# Mutating a minibinder against YwzG

The target is the bacterial DNA-binding protein YwzG.

Target sequence: MPKPKNDVLQGTLTLLVLRALEAAGPLHGYAITSHIQRVSADLLRVEEGSLYPALHRMEDEGWLRSAWGTTEKNRQARFYSLTAEGRRQLGVERESWARLTKGVGRALRYT

Starting binder: SDEDEEVVRVLLAIAIYLLAFMSDMDEEERKEARRIVAEMGEVVEENKDLSPEFRKKAIEILEAIARKLAEN

Modelled complex:
């Protein structure tokens, strides 16, 4: 039976990207990873090789939109922001994680 | 074992979810989050089938998250 590792990891990354853009968007890619590292107290690192495929998929799903802009260092970068559907998807992700958390919390309590 | 480590990785992902959204939690939700993370730490500590290095790292992460949840 294959591990559901990719689904969990992808779902976690999706959640964190949506949360970062909700809290601080629009953000370019380095700003997204920096935000995630900061709010996780450096417990999380998101590699660029994982981030950009996720951003492309999320944009294809209609959850994000992007536009070119200029960074603080005067460089061109794509800035991502949430769409209305992206905000709805964030709610779906939060609810899913909240249900998993409740189930695990109950299991831990009675072990 | 690889299965035990995968379970712990799921526990860590949940703990990170709790940390990422702690600012949206009320007092009761935050108390429950702290309880859950504390119990995760106990489960990890008691699992001697985990490699010592992986167990130590997981406990360090869970303790760091527990401290952050308690600060707010």

All structures and binding outcomes here are computer predictions, not measurements.

## Y to V at position 17, A to D at 20, D to Y at 24, M to F at 40

The binding prediction for these mutations is a large loss. In the parent, the best design so far, Y17 rests against target L15, W97 and A98, while D24 forms salt bridges with target R19 and R94. The variant cannot be placed reliably, but removing that ring and that charge may both contribute.

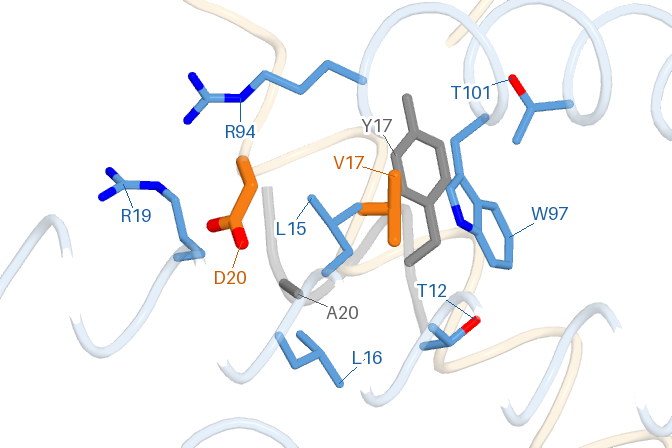
Y to V at position 17 and A to D at 20 near target L15, R19 and W97, with old side chains gray, new ones orange and target residues blue. Each close-up shows one of several predicted models, with close polar atoms joined by dashes; the text counts only contacts that most of the models share.

## F to L at position 21

Our model suggests that this mutation severely hinders recognition of YwzG. The parent's F21 sits among target L15, R19, L90 and R94. The variant's placement is uncertain, but leucine probably cannot fill that space as a flat ring does.

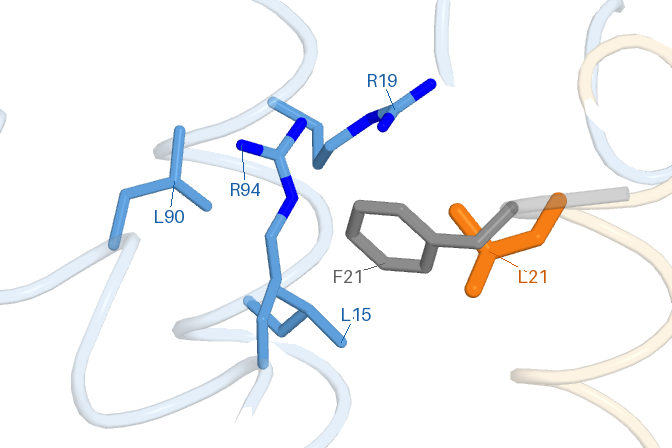
F to L at position 21 among target L15, R19, L90 and R94.

## A to M at position 13, I to V at 16, Y to F at 17, A to L at 20

Relative to the parent, these mutations make the predicted interaction much weaker. Binder A13 lies against target W97, and the backbone of binder A20 hydrogen-bonds to target R19. Enlarging both alanines may crowd the interface, though no dependable structure confirms it.

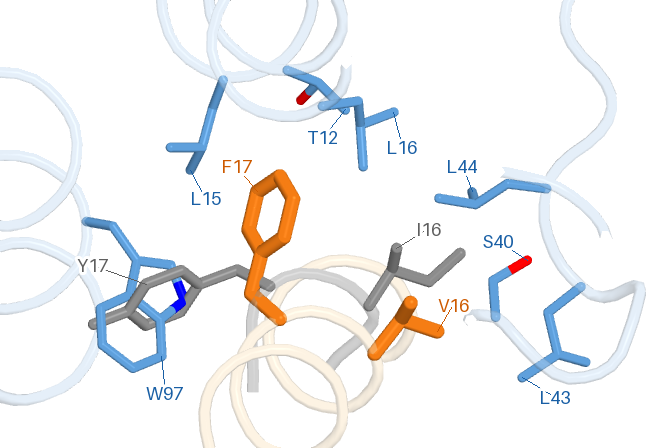
Y to F at position 17 and I to V at 16 near target L15, L44 and W97.

## F to Y at position 21

Carrying tyrosine here, the binder is expected to be far weaker than the parent. No reliable arrangement emerges, but the only addition is a hydroxyl, which may be too bulky or polar beside target L15 and L90.

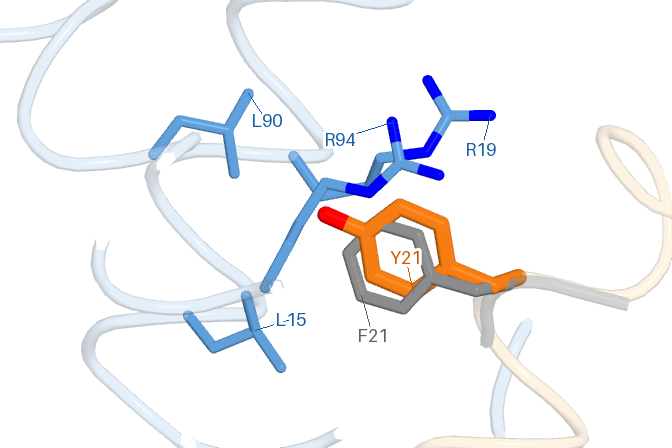
F to Y at position 21 among target L15, R19, L90 and R94.

## E to D at position 6, L to H at 18, D to Q at 24, E to S at 39

For predicted binding, this combination is highly detrimental. Glutamine cannot keep binder D24's salt bridges, and histidine puts a polar ring where binder L18 meets target T101. Without a trustworthy complex, the cause stays open.

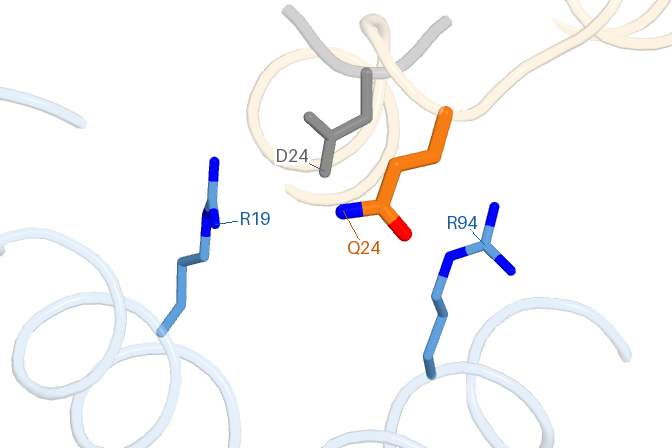
D to Q at position 24 beside target R19 and R94.

## I to L at position 36

With this mutation, predicted affinity climbs, and the variant becomes the parent. On the binder's second helix, I36 presses against target G105, whereas L36 only grazes target T101, G105 and L108. These lighter contacts do not explain the gain.

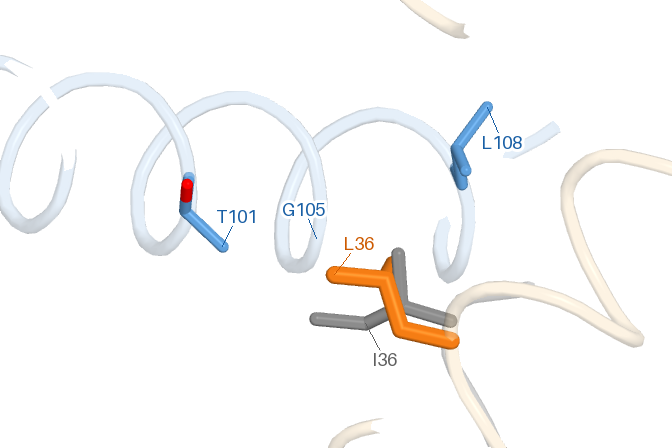
I to L at position 36 near target T101, G105 and L108.

## A to V at position 13, A to S at 20, F to M at 54, I to L at 61

The computed verdict on this set is a large loss. Branched valine may fit poorly where binder A13 meets target W97, and the third-helix mutations could disturb packing near target L43. Both are guesses, since the variant has no clear docking position.

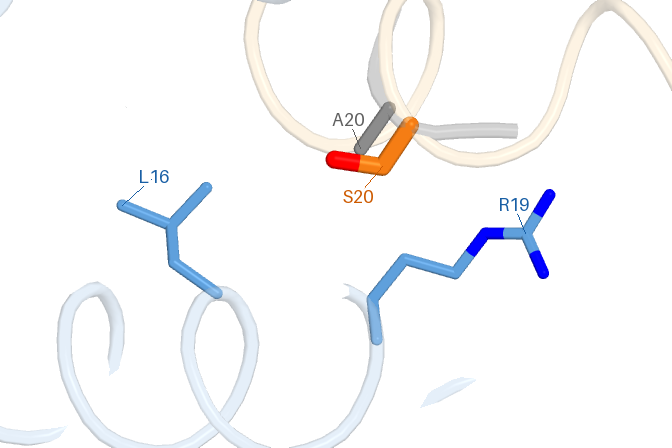
A to S at position 20 near target L16 and R19.

## E to R at position 6, R to Q at 9, V to Y at 43, I to K at 61

Our model suggests that these mutations enhance recognition, and all four carry forward. Binder Y43 settles against target L108, which the smaller valine hardly reaches. Binder Q9 keeps the contact with target V8 but drops the one with target K5, perhaps easing repulsion between positive charges.

Binder R6 brushes target P4, binder K61 still meets target L43, and the binder's unchanged E39 gains a salt bridge to target R109. No single mutation can take the credit.

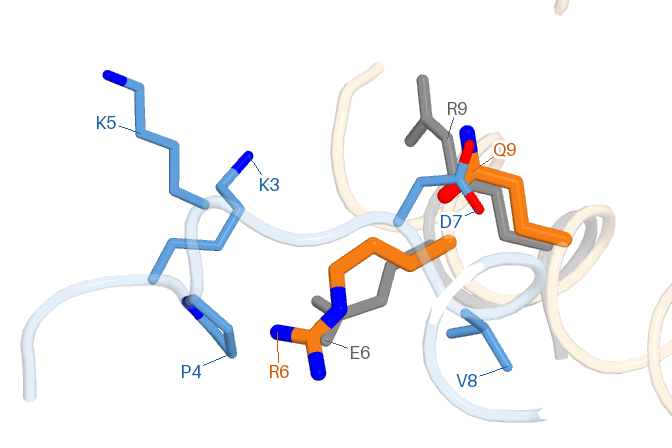
R to Q at position 9 and E to R at 6 near target P4, K5 and V8.

## R to N at position 6, L to I at 11, A to E at 20, E to A at 39

Compared with the parent, this variant has a weaker modelled interaction. Binder E20 gains a salt bridge to target R19 and touches target L16 and V39, but binder position 39 loses its bridge to target R109. That loss, or the cost of placing a charge beside hydrophobic residues, may outweigh the new pairing.

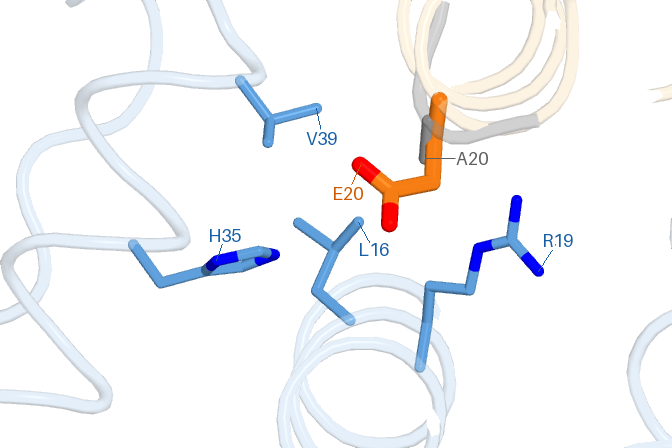
A to E at position 20 near target L16, R19 and V39.

## L to F at position 11, A to S at 13

With this pair, the binder is predicted to be stronger, and it becomes the parent. Binder F11 lies against target V104 and L108, which leucine only skims. Binder S13 keeps alanine's contacts with target V8 and W97 and adds hydrogen bonds to target T12 and the backbone of target L9. Fuller hydrophobic packing and a small, well-placed hydroxyl could both help.

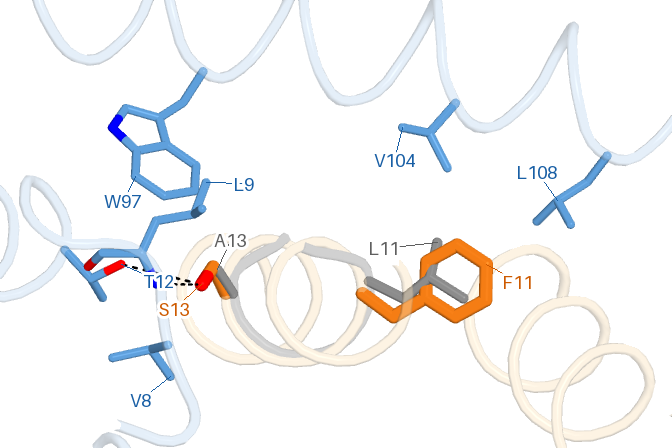
A to S at position 13 and L to F at 11 near target L9, T12, V104 and L108.

## I to T at position 14, K to F at 68

As far as computed binding goes, these mutations are very harmful. Binder I14 spans target L100, T101 and V104, while T14 reaches only T101. Binder Q9 also loses its hold on target D7 and V8, though binder position 68 still meets target A41. Polar threonine may suit the largely hydrophobic patch poorly, but its effect is not isolated.

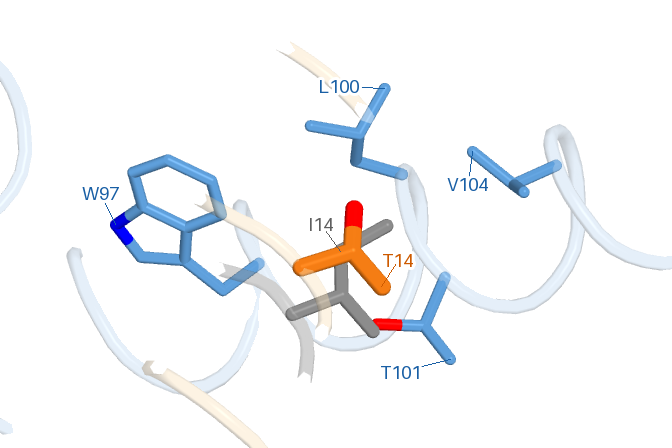
I to T at position 14 near target L100, T101 and V104.

## Y to W at position 17, K to V at 68

With these mutations, expected affinity falls sharply. Binder W17 keeps tyrosine's partners and adds target T101, while binder V68 nearly loses touch with target A41. The contacts do not readily explain so large a drop, although the bigger ring may strain the fit.

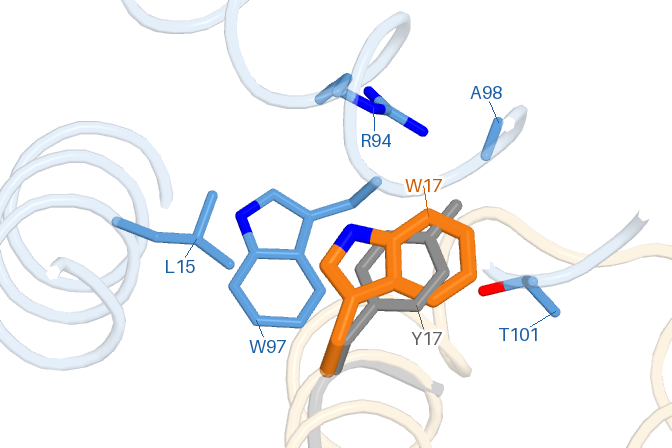
Y to W at position 17 near target L15, W97, A98 and T101.

## I to V at position 14

The binding prediction is essentially no change, so the parent stays. Valine gives up target V104 but retains target L100 and T101, suggesting that a slightly shorter hydrophobic side chain is enough.

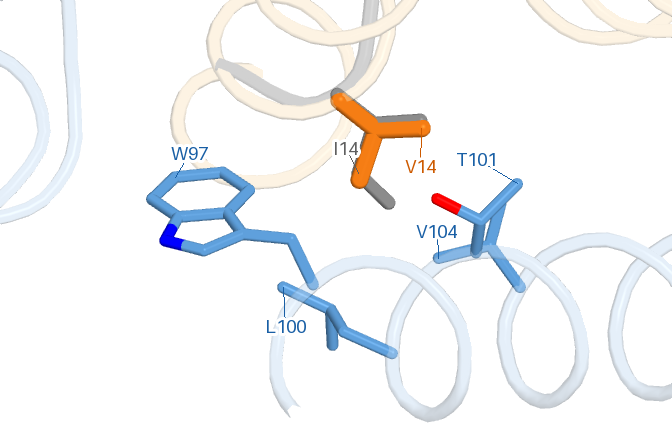
I to V at position 14 near target L100, T101 and V104.

## I to V at position 14, A to L at 33

Our model suggests that this pair greatly hinders recognition, leaving no reliable complex. Since valine alone is tolerated, the evidence points to binder L33, by itself or together with V14. The parent's A33 has no consistent target contact, so leucine may disrupt the binder's own fold.

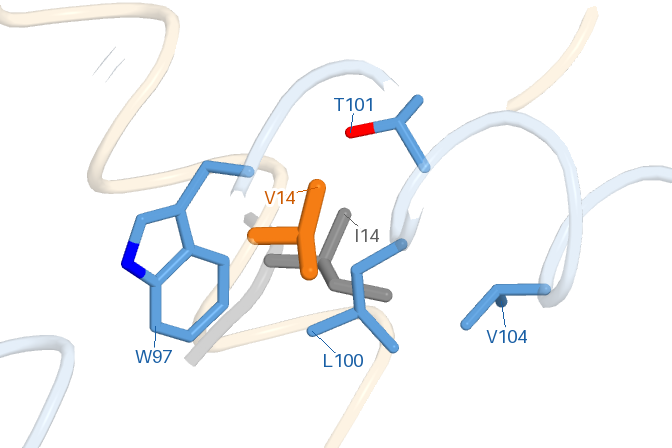
I to V at position 14 near target W97, L100, T101 and V104.

## L to K at position 12, I to M at 16, L to N at 36, K to F at 68

Relative to the parent, the predicted interaction is far weaker. The parent's I16 contacts target L16 and S40, while its L12 and L36 touch the target only lightly. Making both leucines polar could destabilize the helical bundle, but the variant's structure is too uncertain to tell.

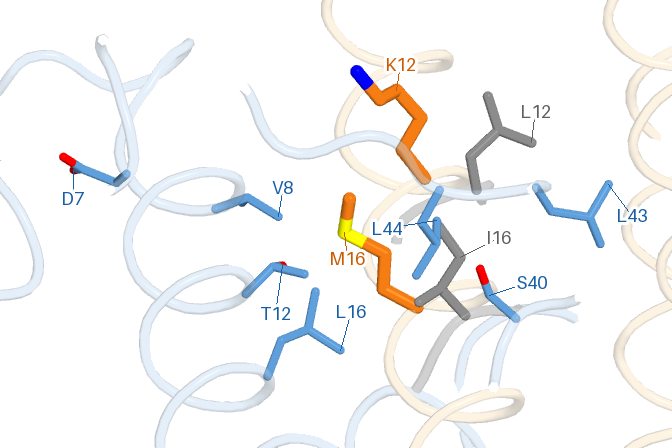
I to M at position 16 and L to K at 12 near target D7, V8, L16 and S40.

## D to P at position 2

Carrying proline here, the binder is expected to perform about like the parent, which is kept. Neither residue makes a lasting target contact, and proline is often tolerated at the start of a helix.

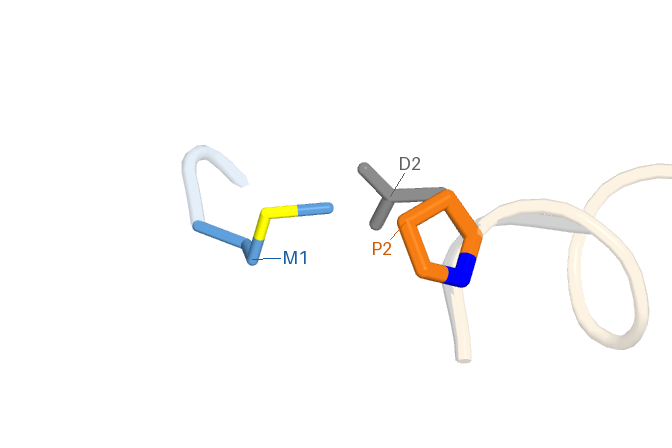
D to P at position 2, shown with target M1.

## What YwzG wants from a binder

The best design is the variant that adds F11 and S13: SDEDERVVQVFLSIAIYLLAFMSDMDEEERKEARRLVAEMGEYVEENKDLSPEFRKKAIEKLEAIARKLAEN

It also inherits R6, Q9, L36, Y43 and K61, and is predicted to bind far better than the starting binder, in a confidently modelled complex.

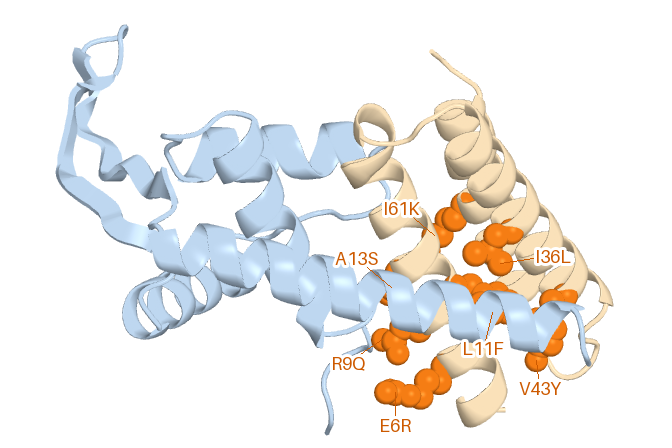
The final complex, with the target pale blue, the binder pale orange and side chains that differ from the start as orange spheres.

The predictions favor an interface carried mainly by the binder's first helix. They prefer phenylalanine at position 21 over leucine or tyrosine, and accept isoleucine or valine at 14, facing target L100 and T101. Binder Y17 against target W97 and binder D24 paired with target R19 and R94 look worth keeping, though both are replaced only alongside other mutations.

The favored combinations put aromatic rings at binder positions 11 and 43 against target L108, and polar Q9 and S13 within hydrogen-bonding reach of the target's N-terminal loop. Leucine is preferred to isoleucine at binder position 36, and in the final complex binder K61 both touches target L43 and forms a salt bridge with target D7.

With less certainty, since the evidence comes from combined mutations, the predictions argue against larger hydrophobic residues at binder positions 13 and 33, a polar residue at 14, and anything bigger than alanine at 20.